Building a Minibinder for TsaE: Reading an Interface One Mutation at a Time

The target is the tRNA threonylcarbamoyladenosine biosynthesis protein TsaE from Alphaproteobacteria, part of the bacterial machinery for a tRNA modification. The binder is a minibinder of 85 residues. Every structure and every binding effect described here is computed, not measured.

Target sequence: MIGEIVLADENETRKFARRLSPFLGEGDVLALDGDLGAGKTAFSRALINAFPATEGAEQTEEVPSPTFTLVQIYDRAEKQVWHFDLYRLEDPEEAYELGIEEAFSEGISLIEWPDRLGFLMPRGHLKVKLSYGEGETARVLKLVGGPKWRERLSPLFS

Starting design: RRRPDEQVELTLRVPGVRPRRIPAPASSRPDPVRIGDYTVSLDAARRFLFVEARNGNRRRFIFLIPDGDNTELPLGDLRVPVRVR

Backbone model:
């Protein structure tokens, strides 16, 4: 485990996303794990919007409902963020049609329901575990990853 | 649960633009259709709808077309009423 943080509300989620985003770059894959309603989409939205906007654009990007959206691709300055919601993916091989090869090589990938990819998940991914905290709005976020992630992200928890 | 012979009818709507129908595709990835600032293509075999917004920041979306009739897939001002036959 790399670290754990209690996020009292969505504002704290946005603050943490702003602290995390500078550490992320091309080829990074984040596996978002947690029960329905535990905040995976809210965290994804916060993280996408924590990257600087392209070419002077200052507007927060709308992140639509995940109900039928499988992939959204956001250009954020010189970074490309891929948001996958794989809840409805039935065959892992269809992920190639969703562009996972491009995403994993060139982009930053935020993957909800990552188990749907099975063996296609990169071995060096960062796991983001979200669960309910105490009270109505609190969430607990836990980061799990290998030694390179632990070293890269240690400043977040010092 | 998908059936290979199942047919999907789509109508693309954007306010102020004449509606466009996507014909029953002959292939898994038929030619893109433009409507307003959107480019849309359909993979009927996998039931994927690919959408690219062309109005400033490039945004790309891939939707799973749901089972059932009269479902609408809204994305900004693009509306996609779906009929499964």
């Amino acid at each position: 485990m790399i670290g754990e943080i209690v996020l009292a509300d969505e504002n704290e989620t946005r603050k943490f996303a702003r602290r995390l985003s500078p550490f992320l770059g091309e080829g990074d894959v984040l596996a978002l794990d947690g029960d329905l309603g535990a905040g995976k989409t809210a965290f994804s939205r916060a993280l996408i919007n924590a990257f600087p906007a392209t070419e002077g654009a200052e507007q927060t990007e709308e992140v639509p409902s995940p109900t039928f959206t499988l992939v959204q691709i956001y250009d954020r300055a010189e970074k490309q963020v891929w948001h996958f919601d794989l809840y409805r993916l039935e065959d892992p091989e269809e992920a190639y049609e969703l562009g996972i090869e491009e995403a994993f090589s060139e982009g930053i990938s935020l993957i909800e329901w990552p188990d749907r990819l099975g063996f296609l998940m990169p071995r060096g991914h960062l796991k983001v575990k979200l669960s309910y905290g105490e009270g109505e709005t609190a969430r607990v976020l836990k980061l799990v990853g290998g030694p390179k992630w632990r070293e890269r992200l240690s400043p977040l928890f010092s | 649960r998908r059936r290979p012979d199942e047919q999907v009818e789509l109508t693309l709507r954007v306010p102020g633009v004449r509606p466009r129908r996507i014909p029953a595709p002959a292939s898994s990835r038929p030619d893109p259709v433009r409507i307003g600032d959107y480019t849309v293509s359909l993979d009927a075999a996998r039931r994927f709808l690919f959408v690219e917004a062309r109005n400033g920041n490039r945004r790309r979306f891939i939707f799973l077309i749901p089972d059932g009739d009269n479902t609408e897939l809204p994305l900004g001002d693009l509306r996609v009423p779906v009929r499964v036959r």

The site combines three surfaces of the target: a strand running from L70 to R76, a helix presenting E94, E97, L98 and E102, and loops that include A53, T54, E58, E61, P64, S65 and F68. In the starting model, binder strand 6 (R59 to L64) lies along the target strand. I62 shares backbone hydrogen bonds with L70 and V71, R60 with I73, and L64 with F68. Beside it, binder F48 packs on L70, E94, E97 and L98. The target side is rich in acids, and several binder arginines face them. The incumbent is the best design so far; each trial mutates it and is compared with it.

Trial 1. True or false: R to H at position 59 strengthens binding to the target. Result: False; predicted binding gets weaker, and the starting design remains the incumbent. In strand 6, R59 forms a salt bridge with target E61, hydrogen-bonds to Q72 and to the backbone of E62, and packs on Y74. The model finds no reliable placement for H59. A likely reason is that histidine is shorter and mostly uncharged at neutral pH, so it is a poor stand-in for arginine beside E61.

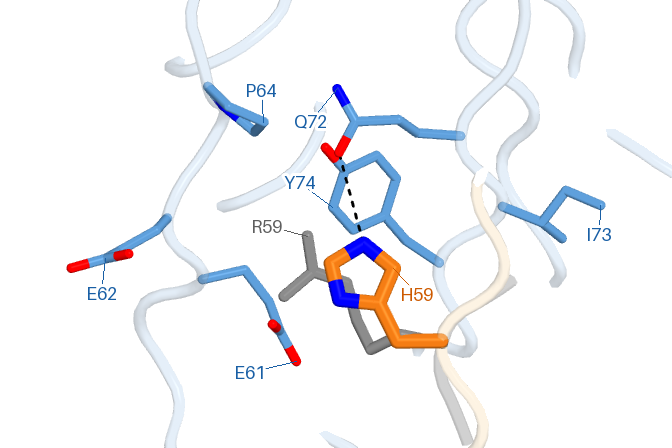
Close-up of R59H, with the old side chain gray, the new one orange, and target residues E61, E62, P64, Q72, I73 and Y74 blue. Only one of the repeated predictions is pictured each time, with dashes for its possible hydrogen bonds; the description keeps to bonds found in a majority of the models.

Trial 2. I only have budget for variants that improve binding. Does F to W at position 48 qualify? Result: It qualifies; predicted binding goes up, and W48 joins the incumbent. F48, in strand 5, packs on target L70, E94, E97 and L98, and W48 touches the same four. Elsewhere, binder R58 gains a backbone hydrogen bond with D75, and F61 now packs on Y74. Tryptophan's larger aromatic surface probably fills this patch more fully.

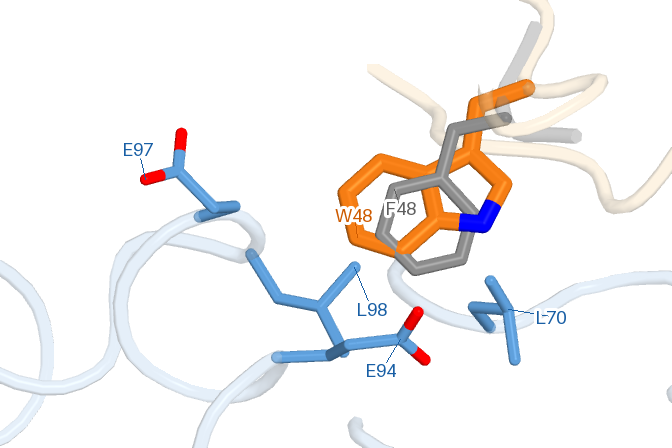
Close-up of F48W beside target residues L70, E94, E97 and L98.

Trial 3. Statement: W to R at position 48 would impair recognition of the target. True? Result: True, recognition is predicted to be impaired, and by a large margin; W48 stays. R48 keeps no stable contact with L70, E94, E97 or L98, and binder F61 loses its packing on Y74. The two glutamates might seem to invite an arginine, but the charge apparently does not make up for the lost aromatic surface.

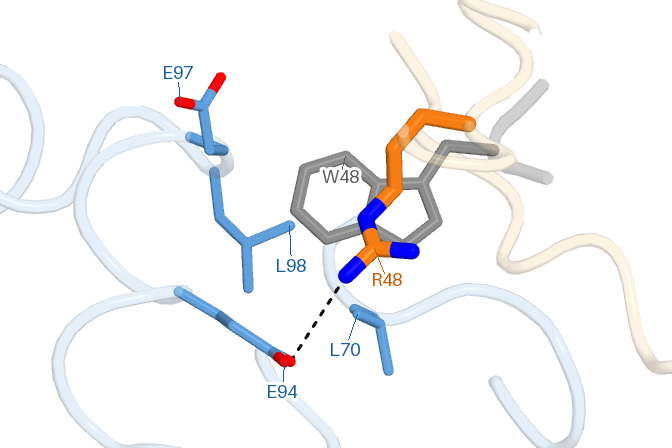
Close-up of W48R beside target residues L70, E94, E97 and L98.

Trial 4. I'd be very thankful if you could tell me whether the variant with W to F at position 48 and R to F at position 58 loses or gains affinity relative to the incumbent. Result: It loses affinity, by prediction, and the incumbent stands. F48 still packs on L70, E97 and L98 but no longer on E94. F58 still packs on target D75 but gives up R58's salt bridge and backbone hydrogen bond there. R60 also loses its salt bridge with D75, while R47 gains salt bridges with E90 and E94. Trial 2 already favors W over F at position 48; what the change at 58 adds is not isolated. An uncharged ring cannot replace arginine's charge pairing with D75.

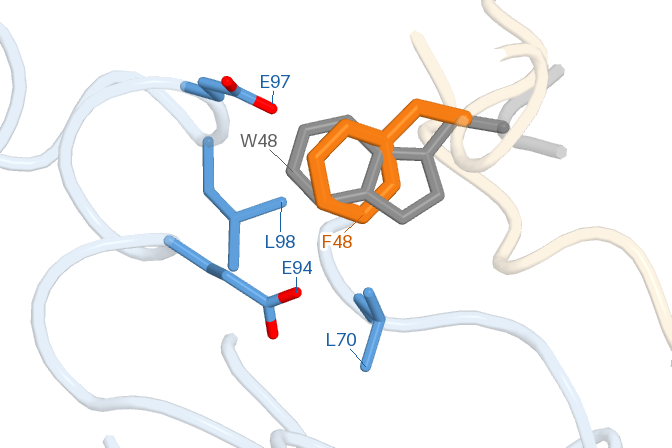
Close-up of W48F beside target residues L70, E94, E97 and L98.

Trial 5. State how the V to A substitution at position 14 alters the interaction between the binder and the target. Result: It leaves the predicted interaction essentially unaltered, and V14 is kept. This loop residue has no stable target contact before or after the mutation, so there is little at the interface for it to change.

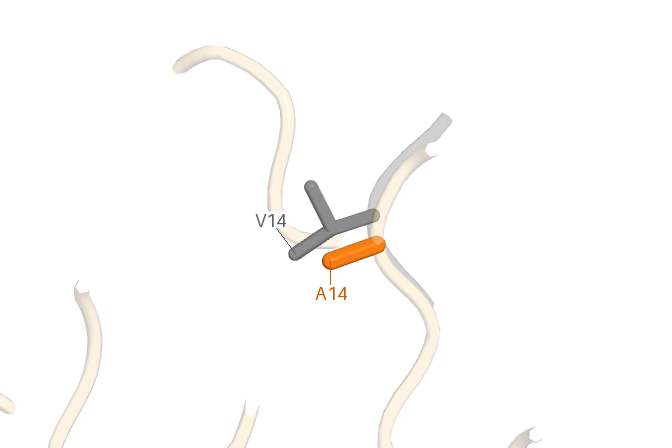
Close-up of V14A, where no target residue is close enough to be drawn.

Trial 6. True or false: R to T at position 58 together with L to E at position 75 strengthens binding to the target. Result: False; predicted binding gets much weaker, and neither mutation is kept. R58 holds target D75 through a salt bridge, packing and a backbone hydrogen bond, whereas L75, in strand 7, makes only marginal contact with P64. Neither new side chain is placed reliably. Threonine has no charge to offer D75, which may be part of the loss, but the pair cannot be separated.

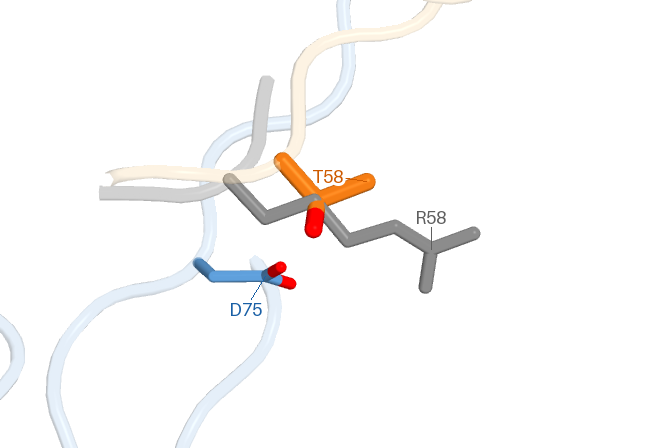
Close-up of R58T beside target residue D75.

Trial 7. I only have budget for variants that improve binding. Does the combination of R to D at position 1, R to Y at position 59 and F to A at position 61 qualify? Result: It doesn't; predicted binding goes down, and the incumbent is unchanged. Position 1 has no stable contact in either version. R59 packs on target E61 and Y74 and forms a salt bridge with E61; Y59 only grazes E61 and I73. F61 packs on P64, Q72 and Y74, while A61 keeps only Q72. R60 also loses its salt bridge with D75. The smaller A61 and uncharged Y59 plausibly both cost something, though their shares are unknown.

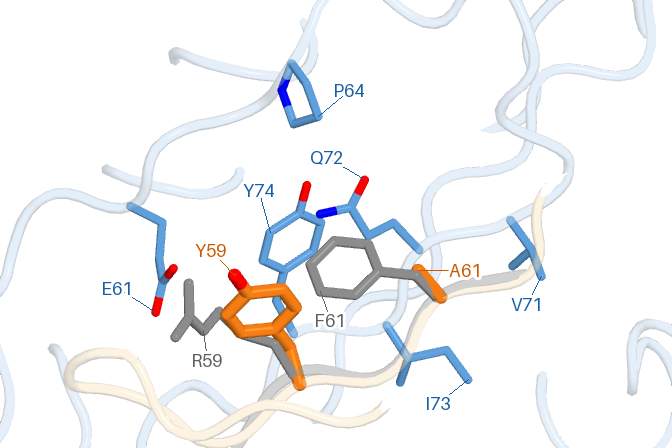
Close-up of R59Y and F61A beside target residues E61, P64, V71, Q72, I73 and Y74.

Trial 8. Statement: R to Q at position 60 with P to L at position 66 would impair recognition of the target. True? Result: True, recognition is predicted to be badly impaired, and both original residues stay. R60 shares a backbone hydrogen bond with target I73, packs on it, and forms a salt bridge with D75; P66, in a loop, packs on F68. The model places neither Q60 nor L66 with confidence. Glutamine is polar but uncharged, so it cannot form the salt bridge with D75, though P66L may also contribute.

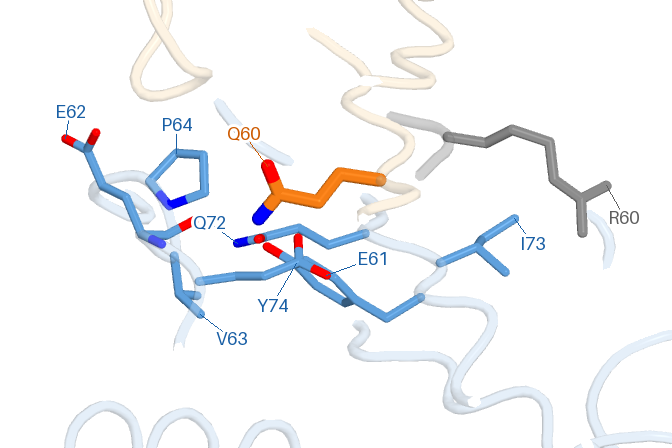
Close-up of R60Q, the variant laid onto the earlier design's pose, with target residues E61, E62, V63, P64, Q72, I73 and Y74.

Trial 9. I'd be very thankful if you could tell me whether the variant with R to V at position 21 loses or gains affinity relative to the incumbent. Result: Neither gain nor loss, by prediction; R21 is kept. Position 21 is in strand 2 and has no stable target contact with either side chain. The arginine's charge appears to do no work here, unlike that of the arginines facing target acids.

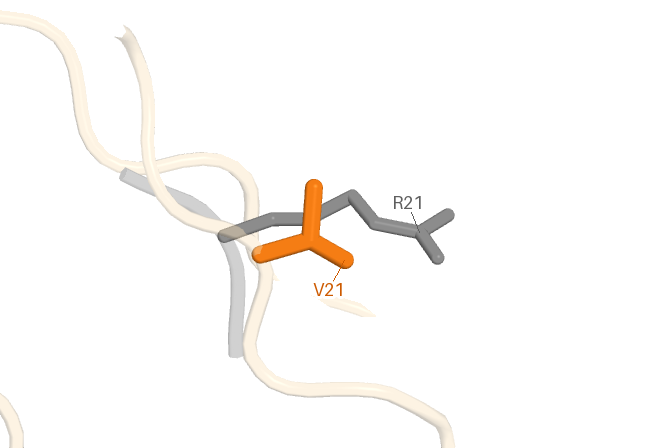
Close-up of R21V, where no target residue is close enough to be drawn.

Trial 10. State how the combined substitutions R to P at position 59, I to L at position 62 and F to Y at position 63 alter the interaction between the binder and the target. Result: The predicted interaction is greatly diminished, and none is carried forward. All three sit in strand 6. R59 pairs with target E61, I62 bonds through its backbone with L70 and V71 and packs on V71 and L98, and F63 packs on T69. None of the replacements has a dependable placement. Proline is generally a poor fit within a strand, which may matter most, but the trial does not isolate it.

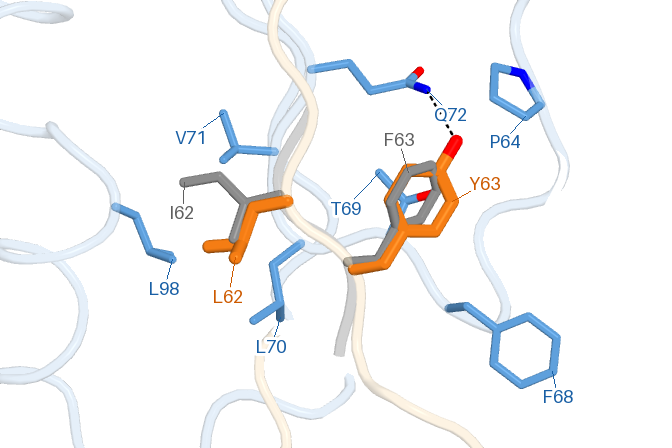
Close-up of I62L and F63Y beside target residues P64, F68, T69, L70, V71, Q72 and L98.

Trial 11. True or false: P to T at position 74 together with P to D at position 81 strengthens binding to the target. Result: True, predicted binding improves, and both mutations enter the incumbent. Position 74 is in strand 7 and position 81 in strand 8. Neither shows a stable target contact before or after, so the contacts do not explain the gain, nor can it be assigned to either mutation.

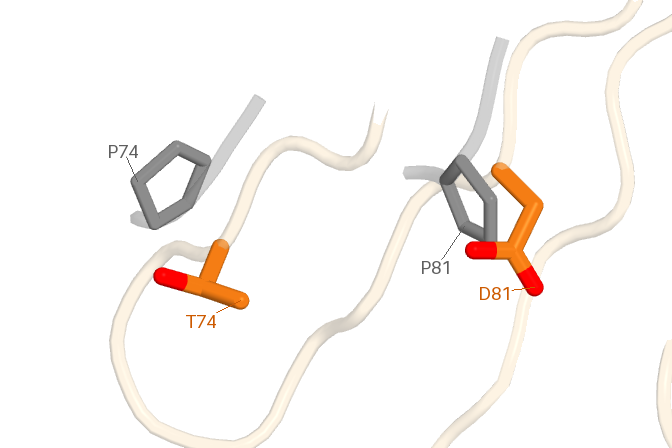
Close-up of P74T and P81D, where no target residue is close enough to be drawn.

Trial 12. I only have budget for variants that improve binding. Does the combination of V to R at position 17, I to L at position 65 and L to V at position 75 qualify? Result: It qualifies; predicted binding goes up, and all three are carried forward. Positions 17 and 65 lie in loops without stable target contacts. L75 packs on target P64, and the smaller V75 loses that contact. The listed contacts therefore give no reason for the improvement, and no single mutation can claim it.

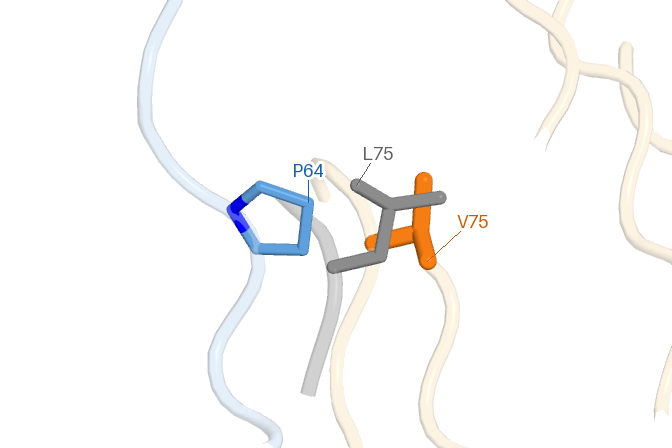
Close-up of L75V beside target residue P64.

Trial 13. Statement: G to W at position 56, N to D at position 57 and L to G at position 64 would together impair recognition of the target. True? Result: True, recognition is predicted to be severely impaired, and the incumbent holds. W56 gains packing on target P64. N57 hydrogen-bonds to T54, E61 and the backbone of T54 and E58; D57 keeps only a bond to T54. G64 retains the backbone hydrogen bond with F68 but loses L64's packing on L70 and R88. R58 also loses its backbone bond to D75 and its packing there. One plausible cost is D57's negative charge near E58 and E61, but the three changes are not separated.

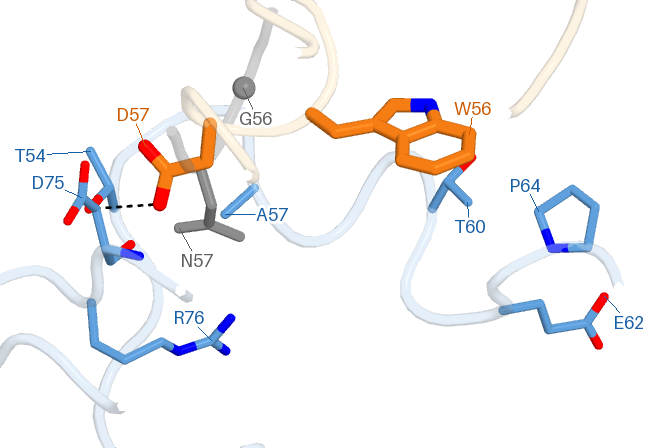
Close-up of N57D and G56W beside target residues T54, A57, T60, E62, P64, D75 and R76.

Trial 14. I'd be very thankful if you could tell me whether the variant with R to H at position 60 and I to R at position 62 loses or gains affinity relative to the incumbent. Result: It loses affinity, by a wide predicted margin, and neither mutation is kept. R60 now forms salt bridges with both D75 and E102 of the target, besides its backbone bond with I73. I62 packs on V71 and L98. Neither H60 nor R62 is placed reliably. A charged side chain is probably unwelcome against V71 and L98, although H60 may share the blame.

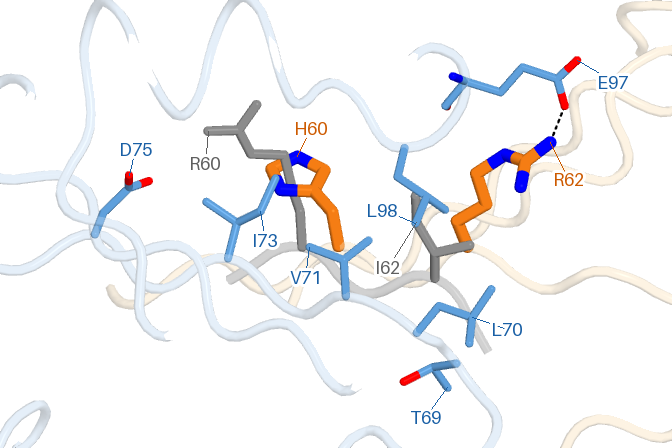
Close-up of I62R and R60H beside target residues T69, L70, V71, I73, D75, E97 and L98.

Trial 15. State how the combined substitutions F to L at position 63 and L to N at position 64 alter the interaction between the binder and the target. Result: The predicted interaction is greatly diminished, and the incumbent is retained. F63 packs on target P64 and T69; L63 has no stable contact. N64 gains a hydrogen bond to E97 but gives up L64's backbone bond with F68 and its packing on L70 and R88. The whole pose shifts, and W48 loses L70, E94 and E97. Polar N64 is likely a poor substitute for leucine's apolar packing, though F63L is not ruled out as a cause.

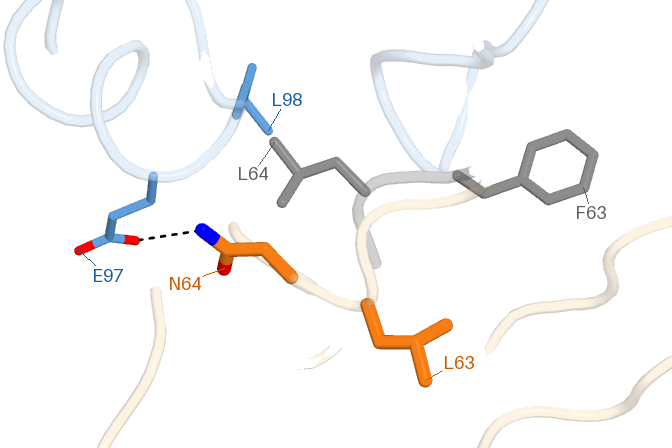
Close-up of L64N and F63L, the old binder laid onto the new pose, with target residues E97 and L98.

The overall best is the design from trial 12, predicted to bind far better than the start. It carries W48, T74, D81, R17, L65 and V75. In its final model, T74 also makes backbone hydrogen bonds with target S65.

Final design: RRRPDEQVELTLRVPGRRPRRIPAPASSRPDPVRIGDYTVSLDAARRWLFVEARNGNRRRFIFLLPDGDNTELTVGDLRVDVRVR

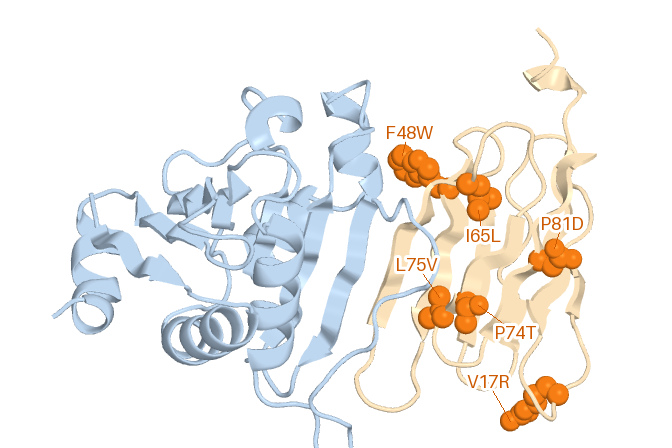
The whole final complex, with the target pale blue, the binder pale orange, and the side chains that differ from the start shown as orange spheres.

What does this target want from a binder? The predictions favor a strand along L70 to D75, with apolar side chains at its core: I62 against V71 and L98, and L64 against L70 and R88. F61 and F63 add aromatic packing around P64, but their replacements were tested only in combinations. Position 48 has the clearest evidence: a large aromatic is favored, with W ahead of F and R far behind.

The acids reward arginine where it can reach them. R59 faces E61, and its swap to H alone is predicted to weaken binding. R58 faces D75, and R60 faces D75 and E102; every replacement tried there lost ground, always alongside another mutation. N57 suits the T54 to E61 loop, and an acid there looks risky.

Avoid placing charge or polarity against L70, V71 and L98, and be wary of proline in the central strand. Away from the contacts, positions 14 and 21 tolerate change, while the gains from trials 11 and 12 remain unexplained: useful in the model, but not yet a rule.